The surface that the nanobody covered on its target, a DUF4326 domain-containing protein, was formed by two helical stretches and the loops beside them. It presented a tryptophan and several aliphatic side chains, interspersed with acidic residues.

The target sequence was: MPQRIQRKRTKGWRMPEGAVYVGRPTKWGNPWQVGPAMSPAGAVWRYNDAALGRLGRFAYGVPDVATIRAELAGRDLACWCPLGRPCHADVLLELANGGDPQ

The starting nanobody was: QVQLQESGGGLVQAGGSLRLSCAASGYTSSLYTTAWYRQAPGKEREFVAAIYRSGKTHYADSVKGRFTISRDNAKNTVYLQMNSLKPEDTAVYYCAASYRGRRYILDYWGQGTQVTVSS

Computed backbone of the complex, before any changes:
Amino acid sequence: MPQRIQRKRTKGWRMPEGAVYVGRPTKWGNPWQVGPAMSPAGAVWRYNDAALGRLGRFAYGVPDVATIRAELAGRDLACWCPLGRPCHADVLLELANGGDPQ
Amino acid sequence: QVQLQESGGGLVQAGGSLRLSCAASGYTSSLYTTAWYRQAPGKEREFVAAIYRSGKTHYADSVKGRFTISRDNAKNTVYLQMNSLKPEDTAVYYCAASYRGRRYILDYWGQGTQVTVSS
Repeated sequence: MPQRIQRKRTKGWRMPEGAVYVGRPTKWGNPWQVGPAMSPAGAVWRYNDAALGRLGRFAYGVPDVATIRAELAGRDLACWCPLGRPCHADVLLELANGGDPQ
Repeated sequence: QVQLQESGGGLVQAGGSLRLSCAASGYTSSLYTTAWYRQAPGKEREFVAAIYRSGKTHYADSVKGRFTISRDNAKNTVYLQMNSLKPEDTAVYYCAASYRGRRYILDYWGQGTQVTVSS
């Protein structure tokens, strides 16, 4: 099963073969930055809505489901977020792989 | 299949409270995420709160500290307790739920209940 990977800056860490980095500034990045007015969960749910076409012009270039499936299906996805923190990579995994977590 | 029915909407003065209910019927054992969305006139639907099967909850920042999502498994009902209501909370509130194993893809939607907060 494709999984989320935490990218690290520790010595010796390297991107696993076949994994895709989905953080900024790639086209997969989440345009809603976490901050005082935007929680991690808030940013992730907005990303989900954007990818599903619910935000119209306010989707800020978030790729649609067809693009996500074509390019990310079957791939492990890497970002800087700790694994216990809500992250848009979880949305990408779910949309790319048809929502079948098992 | 699953059907979702919202209730508990109405007119309330700013500072007041309402509790919304989302009653699920049908094959409810397959549900994983239940979420509340809202849509104000002329605006896109926006996320309000979610509760997962595990009981873990998440909130939009505009409602955090004022709204509480909860679940009564015996009644197949999810609640949204809305306190300290503001005119900006005026919207149609929708209940939505995901099918088994999906956290973010919401397969089922209710028809909505109107909440109006007067100043």

The nanobody approached with its framework as well as its CDR loops. Its T33, F47, A50 and L106 gathered around target W45, while framework residues Y37 and D61 hydrogen-bonded to target D49 and S39, respectively. In CDR3, the backbone of R103, Y104 and I105 formed hydrogen bonds with target E94. All structures and effects described here were computed rather than measured, by predicting each complex and evaluating its interface.

The first variant combined T33->I, Y52->F and G101->A, and the prediction gave reason to expect much weaker binding than for the starting design. T33 in CDR1 had rested against target W45, Y52 in CDR2 had grazed it, and G101 in CDR3 had made no stable contact. The variant could not be placed reliably on the target. Crowding of the tryptophan by isoleucine was one possible cause, although the edits were not separated.

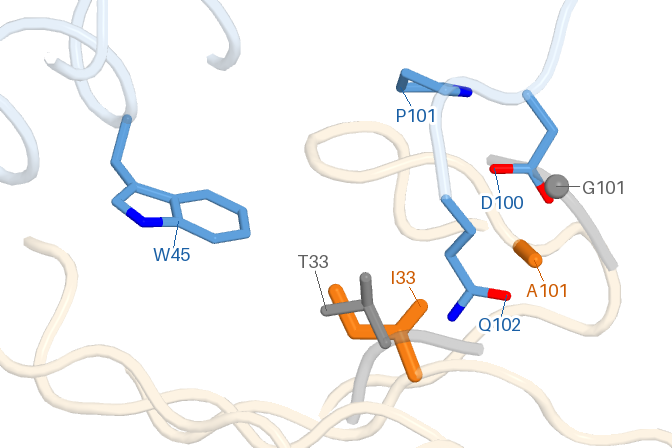
T33->I and G101->A are shown with target W45, D100 and P101, with old side chains in gray, new ones in orange and target residues in blue. Here and below, any dashes link polar atoms that lie close in one sampled model; some don't hold up in repeat predictions, and the text doesn't count them.

After K56->R, I105->E and D107->S, predicted binding was sharply reduced. Binder I105 had lain against target E94 and L95, whereas K56 in CDR2 and D107 in CDR3 had offered little or no contact. No dependable arrangement emerged for the variant. A glutamate at position 105 would have brought a negative charge beside target E94 while removing a hydrophobic contact, which plausibly contributed.

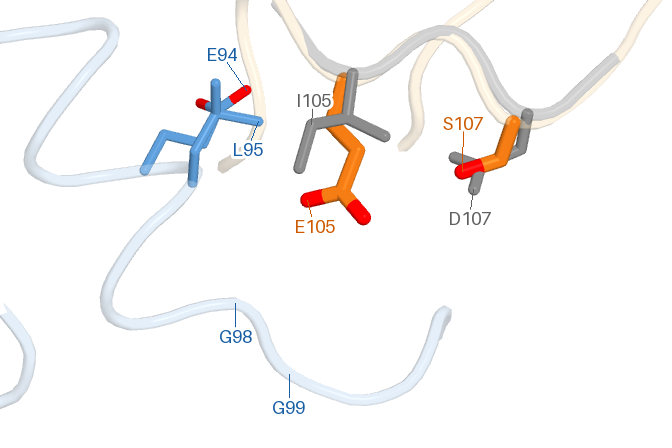
I105->E and D107->S are shown with target E94, L95 and G99.

For G101->L with Y104->K, modelled affinity fell far below that of the starting design. Binder Y104 had bridged both helical stretches, touching target V44, W45, D90, V91 and E94, while G101 had lacked a steady partner. The new complex was too uncertain to interpret, but a flexible, charged lysine seemed a poor substitute for an aromatic ring among valines and a tryptophan.

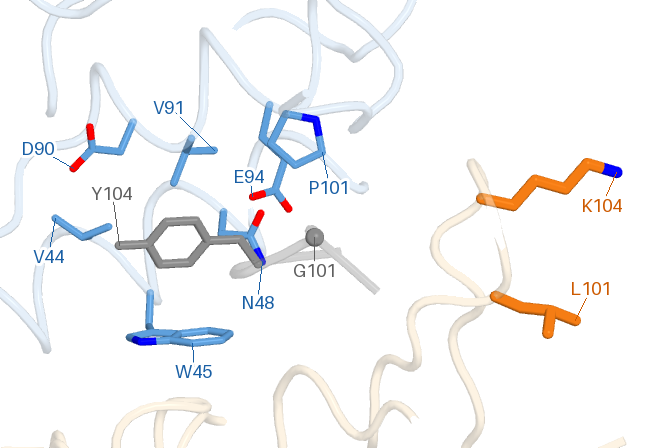
Y104->K and G101->L are overlaid on the earlier pose, with target V44, W45, V91 and E94.

The computed verdict on G101->I, R102->G and I105->W was greatly reduced binding. Binder R102 had leaned on target G99, and I105 on target E94 and L95. With no trustworthy placement of the variant, the cause remained open: tryptophan may have been too bulky, or shifting the glycine along CDR3 may have changed the shape of the loop.

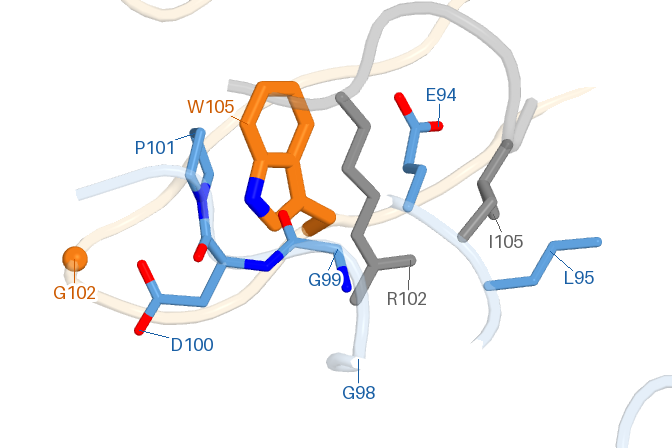
I105->W and R102->G are overlaid on the earlier pose, with target E94, L95 and G99.

The variant carrying H58->M, Y59->Q and I105->N was predicted to be detrimental. In CDR2, M58 kept the histidine's contact with target A41 and added target P86, while Q59, like the tyrosine, only brushed target S39. Binder N105 preserved the backbone hydrogen bond to target E94 but lost the packing against E94 and L95. That loss of nonpolar contact may have outweighed new hydrogen bonds from binder E44 to target Y60 and from the binder's L106 backbone to target R54. The starting nanobody remained the best design so far.

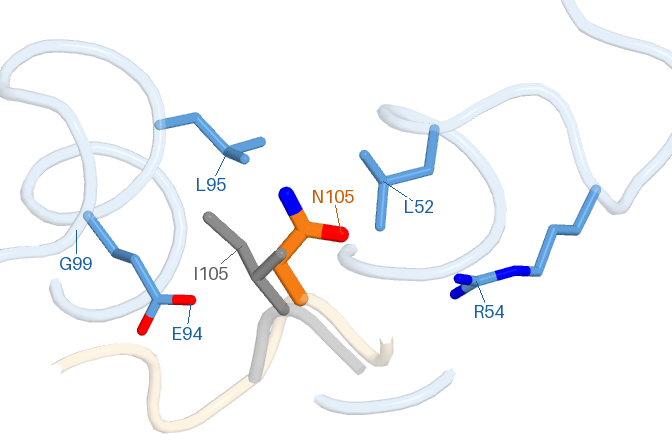
I105->N is shown with target R54, E94 and L95.

There was reason to expect that H58->M, Y99->R and G101->R together made binding stronger. Binder M58 again reached target A41 and P86, nonpolar partners suited to methionine, this time with I105 intact. In CDR3, R99 stayed out of steady contact and R101 only skimmed target E94. Binder R103 gained a salt bridge to target D90, while T33 and D61 lost their contacts with target W45 and A37, respectively. No edit could be credited alone, and all three were carried forward.

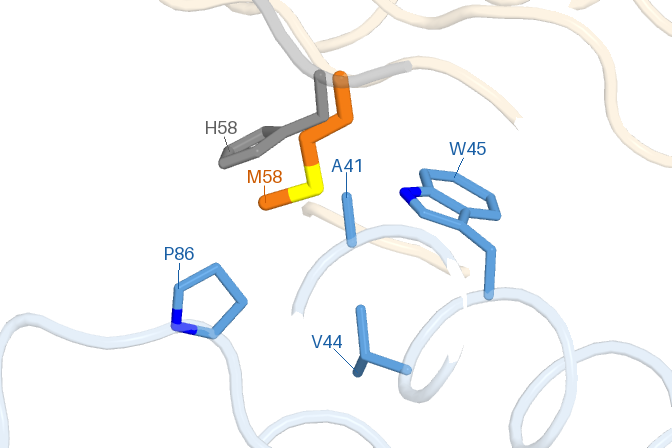
H58->M is shown with target A41, W45 and P86.

Following T34->N, S54->K and R100->L, predicted binding was essentially unchanged from the best design so far. These positions, one in each CDR, had no lasting contact with the target before or after. A salt bridge appeared between binder D61 and target R46 without evident benefit, and the edits were set aside.

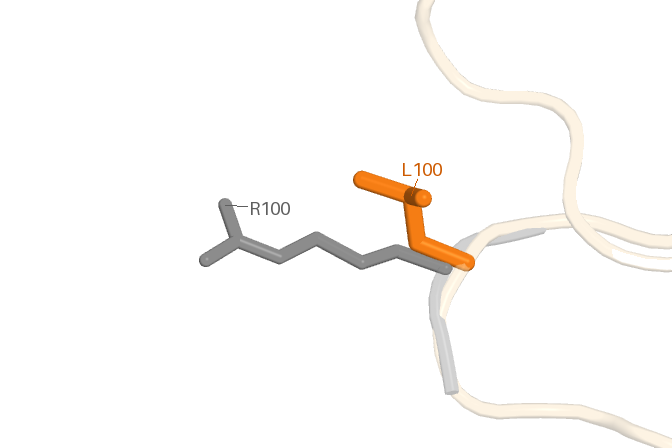
R100->L is shown, with no target residue near enough to draw.

With Y52->L, K56->E and R100->L, modelled affinity rose above that of the best design so far. Binder position 52 gave up its glancing touch on target W45, and none of the new side chains engaged the target steadily. Binder R102, however, came to rest against target E94. An indirect adjustment of the loops was conceivable, though the contacts did not clearly explain the gain. All three edits were kept.

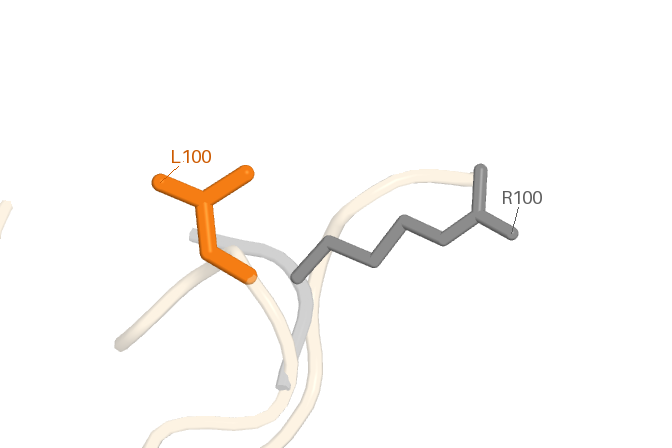
R100->L is shown on the binder, with no target residue within drawing range.

On R102->Y with R103->S, the predicted verdict was much weaker binding. Binder R102 had contacted target E94, and R103 had paired with target D90 and bonded through its backbone to E94, despite lying near the like charge of target R4. The variant found no convincing position. Removing two positive charges from beside this acidic patch was a plausible cause.

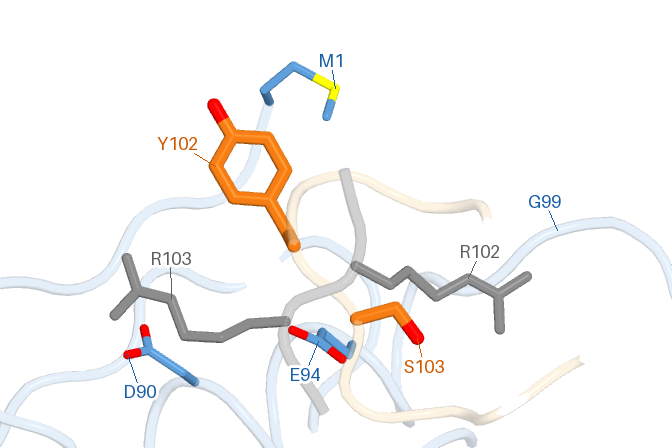
R102->Y and R103->S are overlaid on the earlier pose, with target D90, E94 and G99.

The variant with S30->K and Y32->N was computed to be beneficial. Neither CDR1 position held a stable target contact in either form, and the salt bridge between binder R103 and target D90 disappeared. The contacts therefore left the improvement unexplained. Both edits entered the best design so far.

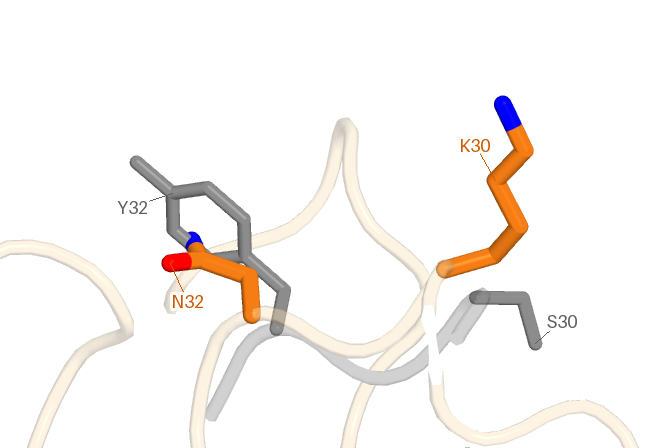
S30->K and Y32->N are shown, with no target residue close enough to include.

T33->W together with E56->A was expected to make binding far weaker. In the best design so far, binder T33 was again touching target W45, and E56 lay at the edge of contact with target P86. No reliable complex was obtained. As with the earlier isoleucine, a larger residue at position 33 may have lacked room beside the target's tryptophan, although neither replacement was tested alone.

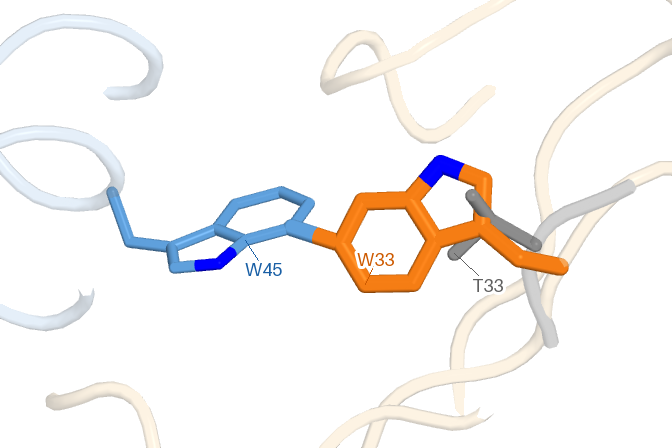
T33->W is shown with target W45.

Predicted binding after R102->K, L106->F and D107->S was greatly reduced. Binder R102 had touched target E94 and G99 and hydrogen-bonded to the G99 backbone; lysine retained only E94, bonding to that backbone instead. Binder F106 pressed on target W45, which leucine had by then only grazed, but T33 lost its contact there, and S107 lost a faint contact with target Q102. The salt bridge from binder R103 to target D90 returned. The new interactions apparently failed to compensate for those displaced.

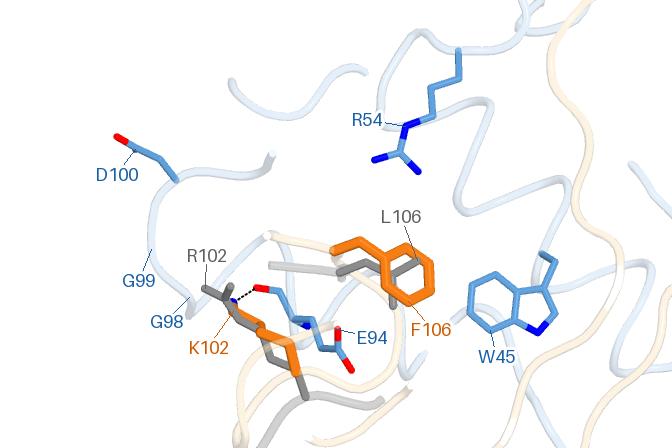
R102->K and L106->F are shown with target W45, E94 and G99.

For R102->E with Y104->M, computed affinity declined steeply from the best design so far. The edits removed both the arginine that had bonded to target G99 and the ring that had spanned the helices, and the variant's placement was uncertain. Glutamate may have been repelled by target E94, while methionine, though hydrophobic, probably could not reproduce the broad face of tyrosine.

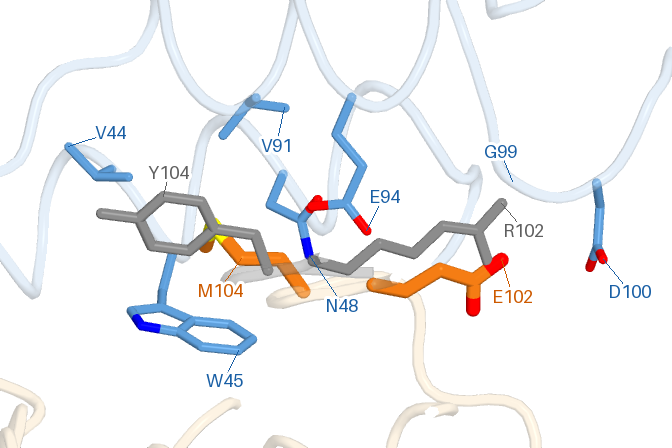
Y104->M and R102->E are shown with target W45, V91, E94 and G99.

The modelled verdict on R103->S, D107->N and Y108->K was a large loss of binding. Binder R103 had held target E94 through its backbone, and D107 and Y108 had scarcely reached target Q102. No credible complex resulted, which these contacts did not readily explain, since serine could offer the same backbone bond. Both variants containing R103->S fared badly, however, suggesting a role for the arginine in loop shape or charge balance.

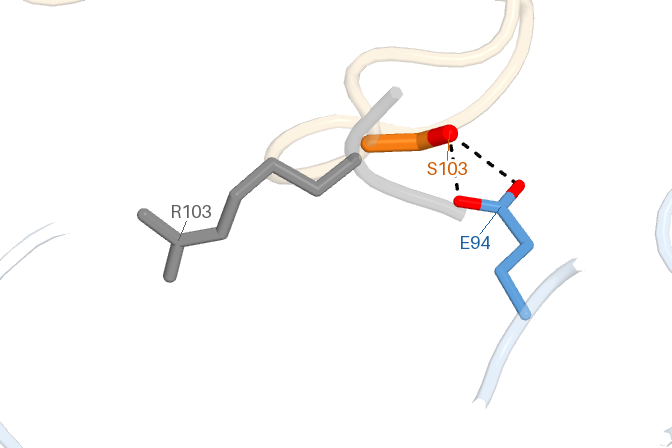
R103->S is shown with target E94.

The variant pairing M58->D with L100->R was judged detrimental in the prediction. Binder D58 kept the contacts that methionine then made with target A41 and W45, and added a hydrogen bond to W45, while position 100 remained unengaged. Binder D61 regained target A37, but R102 lost its bond to the target G99 backbone. The cost of stripping water from a carboxylate at a nonpolar site may have exceeded the value of the new bond, though the restored arginine could also have mattered.

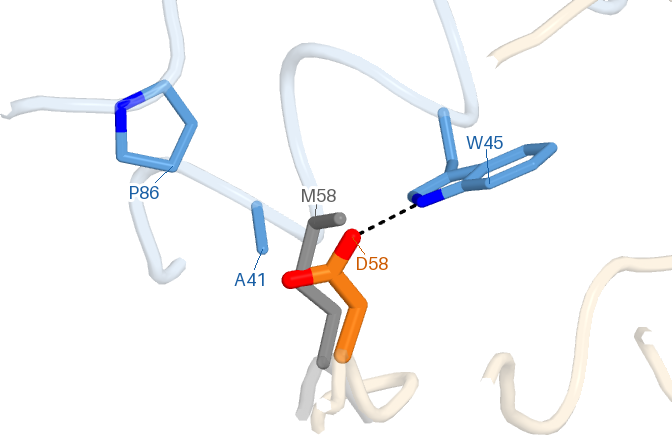
M58->D is shown with target A41, W45 and P86.

There was reason to expect much weaker binding from Y104->N, I105->Q and D107->N. Binder Y104 and I105 had together covered target V44, W45, V91 and L95, whereas D107 had been marginal. The variant could not be positioned with confidence. Polar amides presumably made poor partners for that hydrophobic surface, and the edits were not retained.

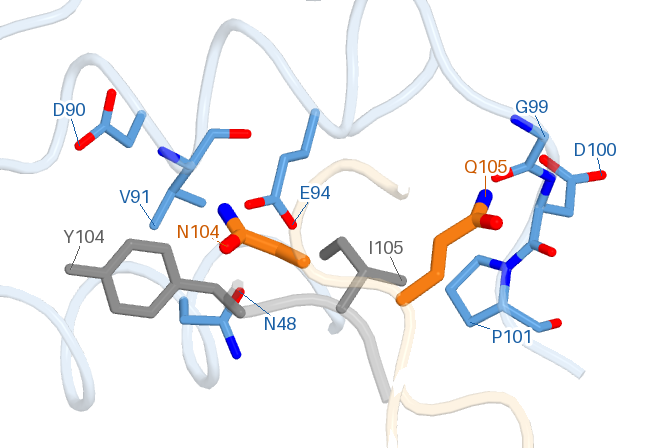
Y104->N and I105->Q are overlaid on the earlier pose, with target N48, V91 and E94.

The best design overall carried S30->K, Y32->N, Y52->L, K56->E, H58->M, Y99->R, R100->L and G101->R. It was predicted to bind far better than the starting nanobody, with a confidently modelled interface.

Its sequence was: QVQLQESGGGLVQAGGSLRLSCAASGYTSKLNTTAWYRQAPGKEREFVAAILRSGETMYADSVKGRFTISRDNAKNTVYLQMNSLKPEDTAVYYCAASRLRRRYILDYWGQGTQVTVSS

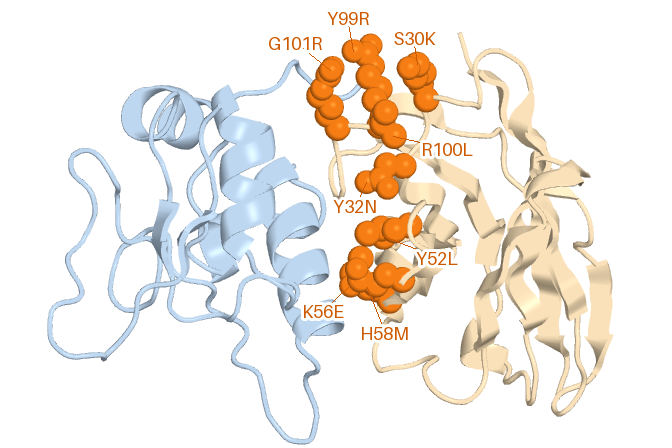
The final complex is shown with the target in pale blue, the binder in pale orange and the side chains that differ from the start as orange spheres.

The predictions favored a binder whose CDR3 backbone met target E94 and N48, with aromatic Y104 across the helices and aliphatic I105 against target L95. They favored arginines at binder positions 102 and 103, near the acidic patch, a small threonine at 33 beside target W45, and methionine at 58 against target A41. Binder Y37, E44, F47, A50, D61 and W109 completed the interface around target S39, W45, D49 and R54, but were never varied. Because edits always came in groups, these preferences remained inferences. The changes to avoid appeared to be loss of the ring at 104, polar or very bulky residues at 105, enlargement at 33, negative charge at 58 and replacement of R102 or R103. Predicted gains came with edits at the rim of the interface or beyond it, and an added salt bridge or hydrogen bond did not by itself signal a better design.